The site addressed here on a bacterial arsenate reductase poses a problem of mixed chemistry. Its largely helical surface sets acidic, basic and amide side chains beside a few nonpolar ones, and a binder must replace the water around any polar group it buries. All structures and binding changes below are computed, not measured in the laboratory.

Target sequence: MQKITIYHNPQCSKSRKTLEILQNKGLDPVIIEYLKTPLNMEQLNALRSHFALEDFVRTNEPIFQELGLSLDNEAQVLQAMLKEPRLMQRPIVTLKDKAIIGRPPENVLALIVE

Starting antibody Fv: VH: QVQLVQSGAEVKKPGSSVKVSCKASGGSVNDLNISWVRQAPGQGLEWMGWIIRIYFITNYAQKFQGRVIITADESSNTAYMELNSLKSEDTAVYYCAKSLTSYDYDRYTNVHGPFDIWGQGTMVTVSS VL: DIVLTQTPLSLPVSLGDQASISCRSSQSVLLSNGNTYLHWYLQKPGQSPKLLIYKVSNRFSGVPDRFSGSGSGTDFTLKISRVEAEDLGVYFCSQRGKTGRYTFGAGTKLELK

Predicted complex (target, then binder):
């Protein structure tokens, strides 16, 4: 059975609901609380590769403006995300080489078809 | 107490480059947010850019984009500003300055602080 | 970039006078985090600038209480209640906007009549 992973923020209602959907399907996901255990650059790049940058980054976070970040400079955004993990959109659910953002939470169902 | 000591005055020809150093003491350059500000003779202050070493981020004023490079070297505890393709209009005193480090719940608010510690300035004269 | 317009550019005073310096921004300098990063510096002849007021109204350590800052939105003011000889020099306002870039006003020279 392939391992499903959720990059989870317990303070986010959509992240909680996405996790609930996975658990109700009996999937027993690996839960990564990325705010407690920040991702490294290799892990960030792997997640980033699945999405448009504007979907992967939370540009409305105060720190985005305070650092003067722009989506035109992806390298600086990812470097900042190493130190400020709340810049990353959540939840992210991965299975094999596929990933989806659980916004709305029900999007995760498309990942577990089959 | 943090102090910033800059390299000495330089005379340069048009078209050349200058690299001004800013040595920190009483704190690590990795923990400081260093800006460069210049002042042409008899003129006002002009912000050139900053480096936030801990985030590996630089930001430059639009006017200097493509001509200025700001770096920091942890081993020598020194920040640098390099200005390329010099013109006579680049004749100025160049200052390094650090952002005010204040106790704050949110770490990133320190990157927006005013400049509380300034270097002594470095006169760069560009003439033929 | 946000343009800061200071008025007046030159302010002749007598010692003991009250002085008022205006800084007007081309657009709001209030950030989404609720802070306004508008600051004031004094540069005396032959010296590096020195911080006086940060975030509109906060006096930096060691700055006498005769200096006060106020304002909101696009209009900001530095006041000196009783000018002393050590207050002479050029005053600059500065701001930092959402792009992370700083700009300075052109300066106001406070000088004796």
């Amino acid at each position: 059975m392939q391992k499903i992973t959720i990059y989870h923020n317990p303070q986010c209602s959509k992240s909680r609901k996405t996790l609930e959907i996975l658990q109700n399907k009996g999937l027993d996901p690996v839960i990564i609380e990325y705010l407690k255990t920040p991702l490294n650059m290799e892990q960030l790049n792997a997640l980033r590769s699945h999405f448009a940058l504007e979907d992967f980054v939370r540009t409305n976070e105060p720190i985005f403006q305070e650092l003067g970040l722009s989506l035109d400079n992806e390298a600086q955004v990812l470097q900042a995300m190493l130190k400020e993990p709340r810049l990353m959109q959540r939840p992210i659910v991965t299975l094999k080489d596929k990933a989806i953002i659980g916004r709305p939470p029900e999007n995760v169902l498309a990942l577990i078809v089959e | 107490q943090v102090q910033l000591v800059q390299s000495g005055a330089e005379v340069k020809k048009p078209g050349s480059s200058v690299k001004v150093s800013c040595k920190a003491s009483g704190g690590s350059v990795n923990d400081l947010n260093i800006s460069w500000v210049r002042q042409a003779p008899g003129q006002g202050l002009e912000w050139m850019g900053w480096i936030i070493r801990i985030y590996f981020i630089t930001n430059y004023a639009q006017k200097f984009q493509g001509r200025v490079i700001i770096t920091a070297d942890e081993s020598s505890n020194t920040a640098y500003m390099e200005l390329n393709s010099l013109k006579s209009e680049d004749t100025a005193v160049y200052y390094c300055a650090k952002s005010l480090t204040s106790y704050d719940y949110d770490r990133y608010t320190n990157v927006h602080g005013p400049f509380d510690i300034w270097g002594q300035g470095t006169m760069v004269t560009v003439s033929s | 970039d946000i343009v800061l317009t200071q008025t007046p550019l030159s302010l002749p005073v007598s010692l003991g006078d009250q002085a008022s310096i205006s800084c007007r921004s081309s657009q709001s300098v209030l950030l989404s985090n609720g802070n306004t990063y508008l600051h004031w510096y004094l540069q005396k002849p032959g010296q590096s600038p020195k911080l006086l007021i940060y975030k509109v109204s906060n006096r930096f350590s060691g700055v006498p209480d005769r200096f006060s800052g106020s304002g909101s939105g696009t209009d900001f003011t530095l006041k000196i209640s009783r000018v002393e000889a050590e207050d002479l020099g050029v005053y600059f306002c500065s701001q930092r906007g959402k792009t992370g870039r700083y700009t300075f006003g052109a300066g106001t020279k406070l000088e004796l009549k």

Residues are numbered sequentially along each chain, not by an antibody convention. Binder residues are labeled heavy-chain or light-chain, and all others belong to the target. The starting Fv, which has no reliably modeled binding position, is the first lead.

## Design 1: heavy-chain T109V

Consider T109V in CDR-H3, where no contacts can be assigned to the threonine. Relative to the current lead, predicted affinity is essentially unchanged. Exchanging a hydroxyl for a methyl leaves the binding position unresolved, and the mutation is set aside.

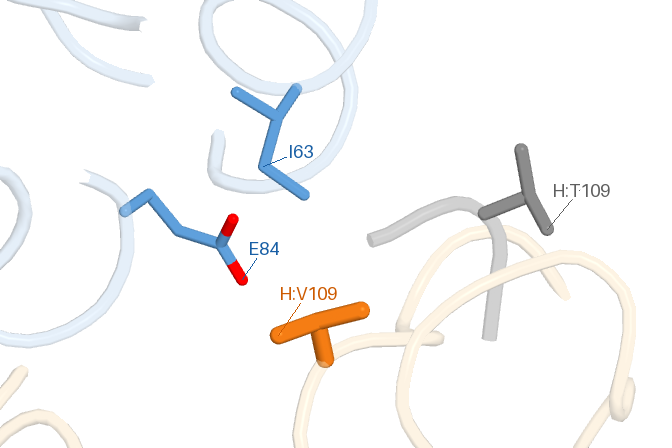
Heavy-chain T109V near Ile63 and Glu84, with the old binder overlaid on the new pose; in close-ups the old side chain is gray, the new one orange and target residues blue. In every panel, a dashed line is a polar contact in that particular model; the text goes by what most predictions agree on, which may be fewer bonds.

## Design 2: heavy-chain I54F

This mutation replaces a CDR-H2 isoleucine, also without assignable contacts. The I54F substitution enhances predicted affinity and becomes the current lead. The Fv now adopts a defined position, with heavy-chain Phe54 against Lys83. An aromatic face plausibly suits lysine's long hydrocarbon stem and terminal positive charge.

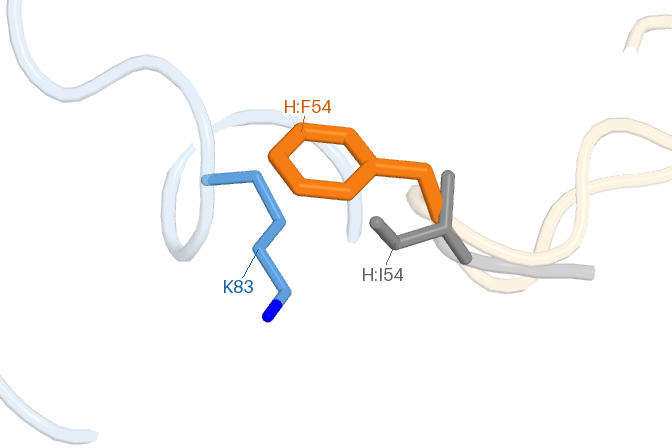
Heavy-chain I54F with Lys83.

## Design 3: heavy-chain F54L and Y108F

Heavy-chain Phe54 rests on Lys83, while heavy-chain Tyr108 in CDR-H3 contacts Pro62, Ile63 and Arg86, hydrogen-bonding to the arginine. When F54L and Y108F are modeled together, the complex is destabilized, and the pair is dropped. The leucine only grazes Lys83, the phenylalanine only grazes Ile63, and light-chain Arg96 loses its packing against Glu66. Either mutation could be responsible.

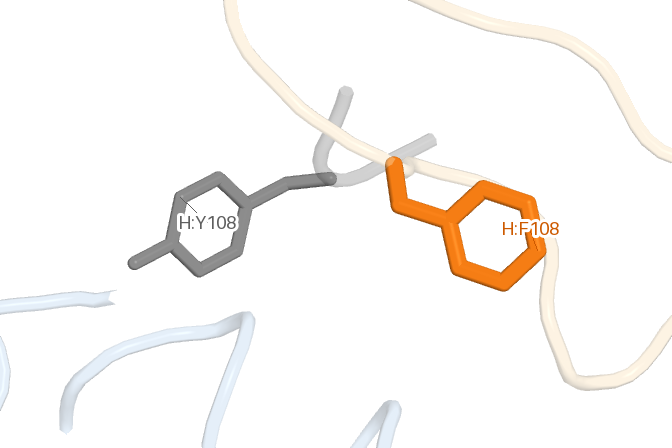
Heavy-chain Y108F, with the old binder overlaid on the new pose and no target residue close enough to draw.

## Design 4: heavy-chain F54L

Here only the ring lying against Lys83 is replaced. With F54L in place, the binder is predicted to underperform the current lead. Leucine again makes marginal contact with the lysine. Since isoleucine is also inferior, the position appears to need a broad aromatic face rather than hydrophobicity alone.

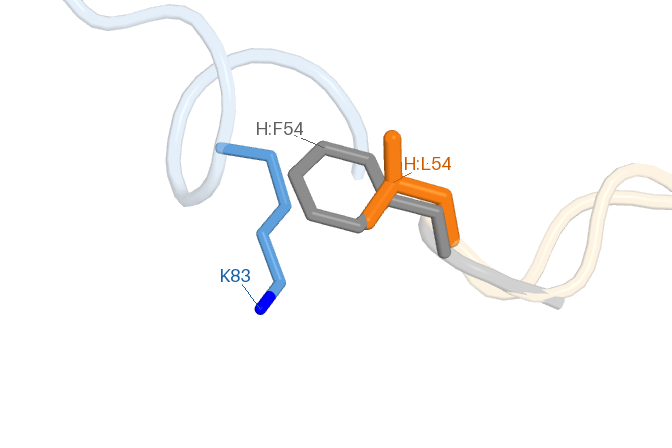
Heavy-chain F54L with Lys83.

## Design 5: heavy-chain Y55D

Heavy-chain Tyr55 in CDR-H2 lies against Leu67, Lys83 and Glu84, and hydrogen-bonds to the glutamate. In this binder, Y55D sharply reduces predicted binding and is discarded. No reliable binding position remains. Aspartate probably cannot fill the space left by the ring, and its charge may repel Glu84.

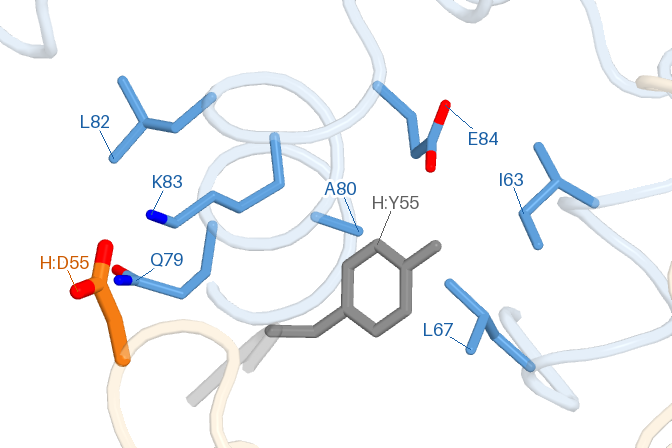
Heavy-chain Y55D overlaid on the earlier pose, among residues including Leu67, Lys83 and Glu84.

## Design 6: heavy-chain Y55T

Consider Y55T, which gives the same position, beside Leu67, Lys83 and Glu84, a short, neutral side chain with a hydroxyl. Relative to the current lead, predicted affinity is greatly lowered, and the binding position is again lost. Charge therefore cannot explain both results at this position; the likely common cause is loss of tyrosine's bulk and reach.

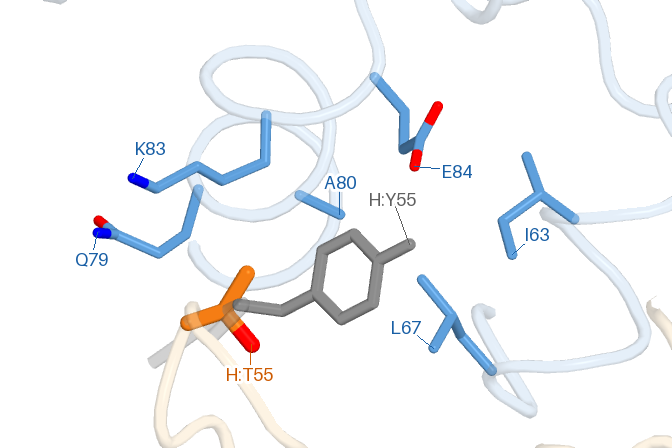
Heavy-chain Y55T overlaid on the earlier pose, among residues including Leu67, Lys83 and Glu84.

## Design 7: light-chain L31M

Light-chain Leu31 in CDR-L1 sits against Gln65. The L31M substitution is roughly neutral for predicted affinity and is not adopted. Methionine preserves that contact, presumably because it is flexible and similar in size, although light-chain Asn33 loses a hydrogen bond to Glu66.

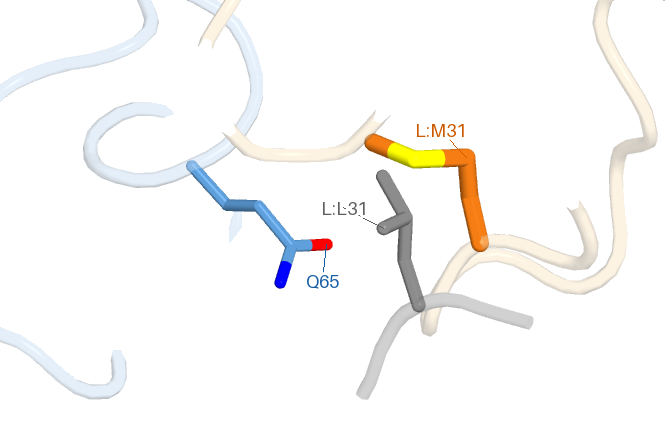
Light-chain L31M with Gln65.

## Design 8: light-chain N33S

Light-chain Asn33, also in CDR-L1, hydrogen-bonds to Glu66. When N33S is modeled, the complex is stabilized, and this design becomes the current lead. Serine keeps the bond and also packs against the glutamate. Light-chain Asn35 gains a hydrogen bond to Glu66, and light-chain Leu31 and Tyr37 close in on it. The shorter side chain may let the loop settle around the carboxylate, outweighing the loss of packing by heavy-chain Tyr108 on Arg86 and heavy-chain His112 on Glu66.

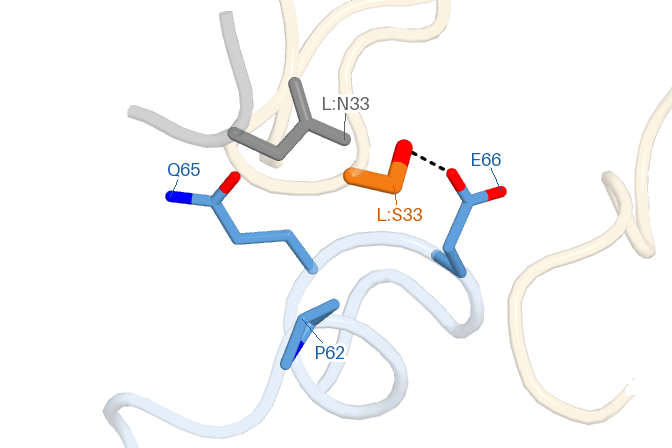
Light-chain N33S with Pro62, Gln65 and Glu66.

## Design 9: light-chain L31F

Light-chain Leu31 now contacts both Gln65 and Glu66. With L31F in place, the binder is predicted to fall far short of the current lead. The ring only brushes Gln65, light-chain Ser32 loses its hydrogen bonds to Gln65, and light-chain Ser33 loses its bond to Glu66, although heavy-chain His112 regains packing there. A large, rigid side chain probably displaces these polar neighbors.

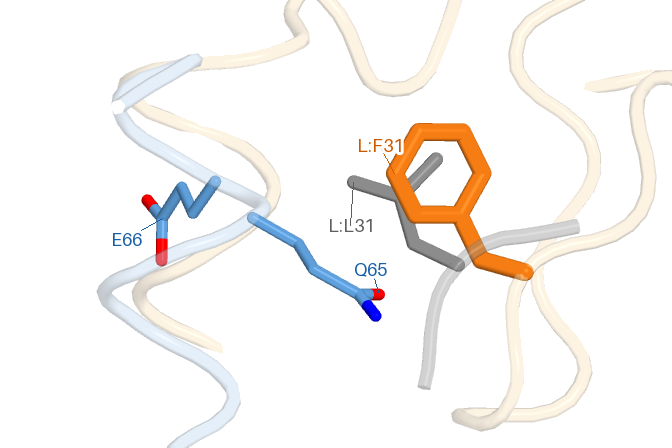
Light-chain L31F with Gln65 and Glu66.

## Design 10: heavy-chain F56D and H112N

Heavy-chain Phe56 in CDR-H2 makes only slight contact with Gln79, as does heavy-chain His112 in CDR-H3 with Glu66. In this binder, F56D and H112N together boost predicted binding, giving a new lead. The aspartate packs against Gln79, while the asparagine remains peripheral to Glu66. Heavy-chain Ile57 also reaches Gln79, and the backbone of heavy-chain Phe54 hydrogen-bonds to Lys83. CDR-H2 may seat more closely, but neither mutation is tested alone, so credit cannot be divided.

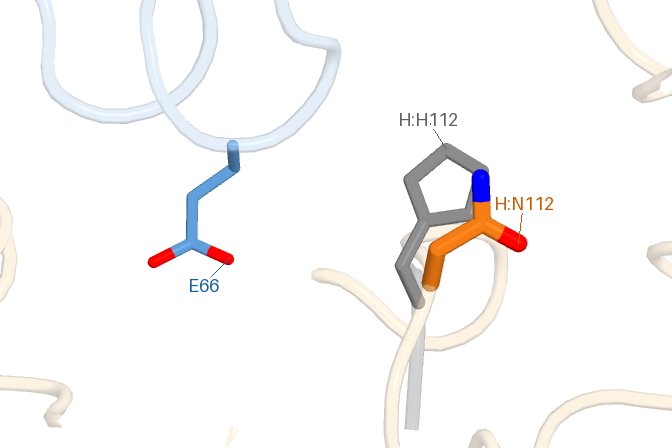
Heavy-chain H112N with Glu66.

## Design 11: heavy-chain T109V and light-chain K98N

Consider heavy-chain T109V, at a threonine with no persistent target contact, combined with light-chain K98N, at a CDR-L3 lysine that lies against Gln65. Relative to the current lead, predicted affinity is lowered, and the pair is not kept. Valine makes no lasting contact and asparagine still meets Gln65, so the contacts do not explain the decline.

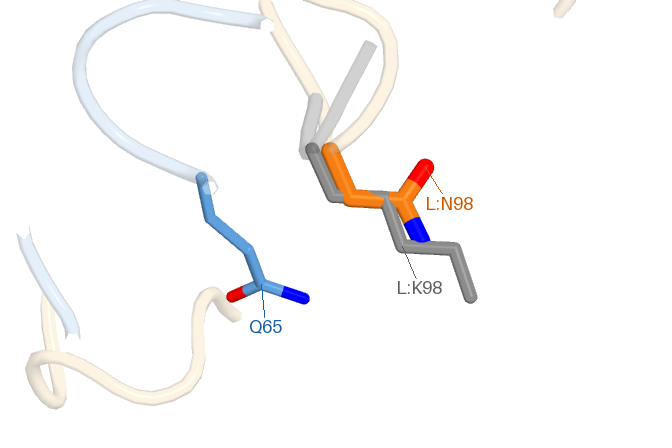
Light-chain K98N with Gln65.

## Design 12: light-chain L31F

Light-chain Leu31, still against Gln65 and Glu66, is replaced in the updated lead. The L31F substitution reduces predicted affinity and is discarded. This time the ring keeps both contacts, and heavy-chain Asn112 gains a hydrogen bond to Glu66. However, light-chain Asn35 loses its bond to Glu66, light-chain Arg96 loses its bond to the Gln65 backbone, and heavy-chain Ile57 leaves Leu67. Again, the ring seems to disturb surrounding interactions.

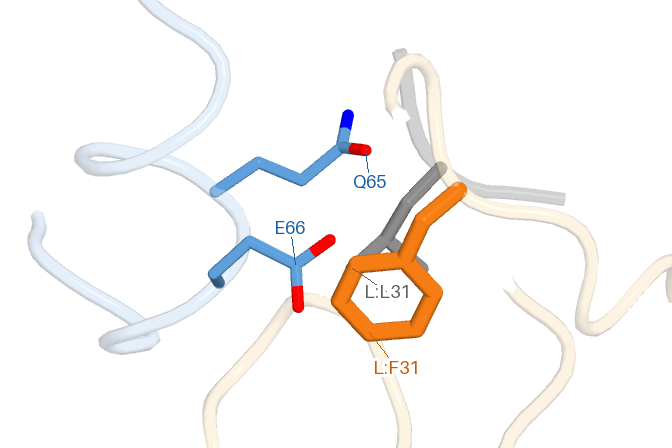
Light-chain L31F beside Gln65 and Glu66.

## Design 13: heavy-chain N30R

Heavy-chain Asn30 in CDR-H1 has no consistent contact with the target. When N30R is modeled, the complex is destabilized, so asparagine stays. Arginine brings a positive charge close to Lys83, and the resulting repulsion probably outweighs a new hydrogen bond between heavy-chain Asn112 and Glu66.

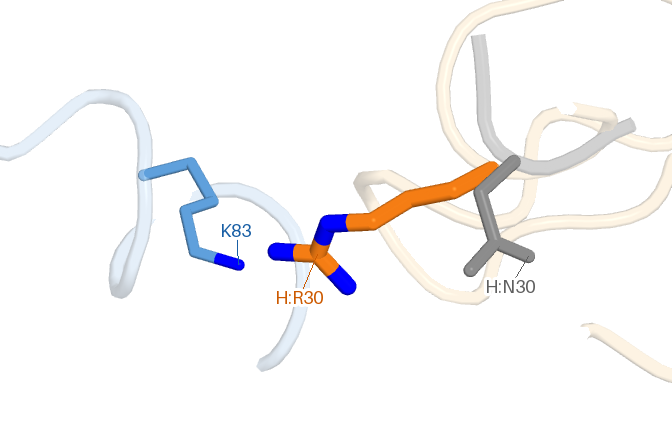
Heavy-chain N30R with Lys83.

## Design 14: heavy-chain T109V

Heavy-chain Thr109, which forms no lasting target contact, is now mutated alone. With T109V in place, the binder is predicted to underperform the current lead. Valine likewise stays clear of the target, so contacts offer no explanation. The hydroxyl might support the shape of CDR-H3, an effect that could go unseen in Design 1, which lacks a defined interface.

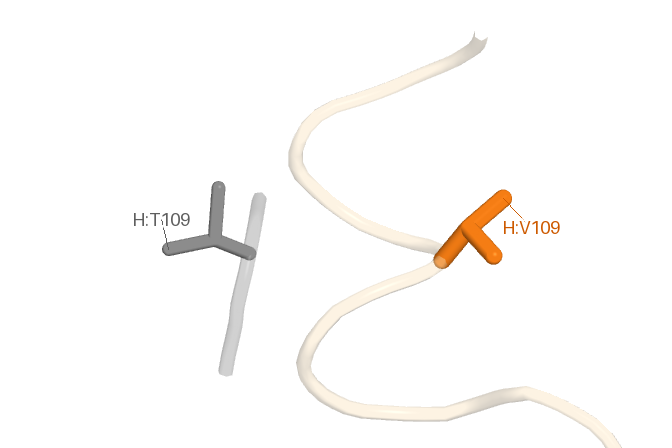
Heavy-chain T109V, with the old binder overlaid on the new pose and no target residue close enough to draw.

## Design 15: light-chain K98N

The light-chain lysine against Gln65 is also mutated alone. In this binder, K98N reduces predicted binding and is not retained. Asparagine maintains the contact, and heavy-chain Asn112 gains a hydrogen bond to Glu66, so the contacts do not account for the loss. Lysine's length or charge may matter.

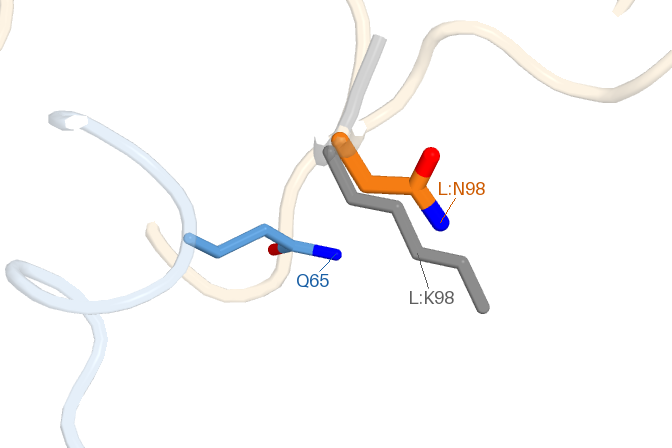
Light-chain K98N beside Gln65.

## What the target favors

The best binder is Design 10, carrying heavy-chain I54F, F56D and H112N and light-chain N33S. Its interface is confidently modeled, and its predicted binding far exceeds that of the starting Fv.

Final sequence: VH: QVQLVQSGAEVKKPGSSVKVSCKASGGSVNDLNISWVRQAPGQGLEWMGWIIRFYDITNYAQKFQGRVIITADESSNTAYMELNSLKSEDTAVYYCAKSLTSYDYDRYTNVNGPFDIWGQGTMVTVSS VL: DIVLTQTPLSLPVSLGDQASISCRSSQSVLLSSGNTYLHWYLQKPGQSPKLLIYKVSNRFSGVPDRFSGSGSGTDFTLKISRVEAEDLGVYFCSQRGKTGRYTFGAGTKLELK

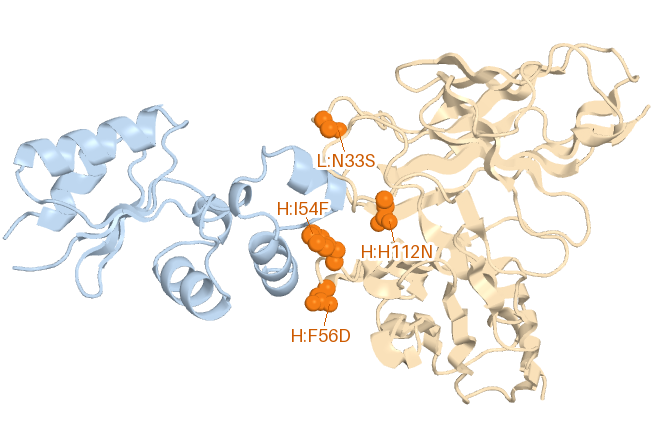
The final complex, with the target pale blue, the binder pale orange and side chains that differ from the start as orange spheres.

On the heavy chain, the predictions favor an aromatic ring at position 54 against Lys83, and tyrosine at 55 to span Leu67, Lys83 and Glu84. Heavy-chain Asp56 meets Gln79, though it is supported only in combination with heavy-chain Asn112. Heavy-chain Ile57, Tyr108 and Val111 cover the nonpolar Pro62, Ile63 and Leu67, and heavy-chain Thr58 hydrogen-bonds to Gln76.

On the light chain, the predictions favor hydrogen-bond donors around Gln65 and Glu66: a small serine at 33, supported by Ser32, Asn35, Tyr37 and Arg96. Leucine or methionine suits light-chain position 31, and lysine is preferred to asparagine at 98.

The models disfavor branched aliphatic residues at heavy-chain 54, short side chains at heavy-chain 55, a ring at light-chain 31 and added positive charge near Lys83. They also favor keeping heavy-chain Thr109, even though it makes no lasting contact with the target.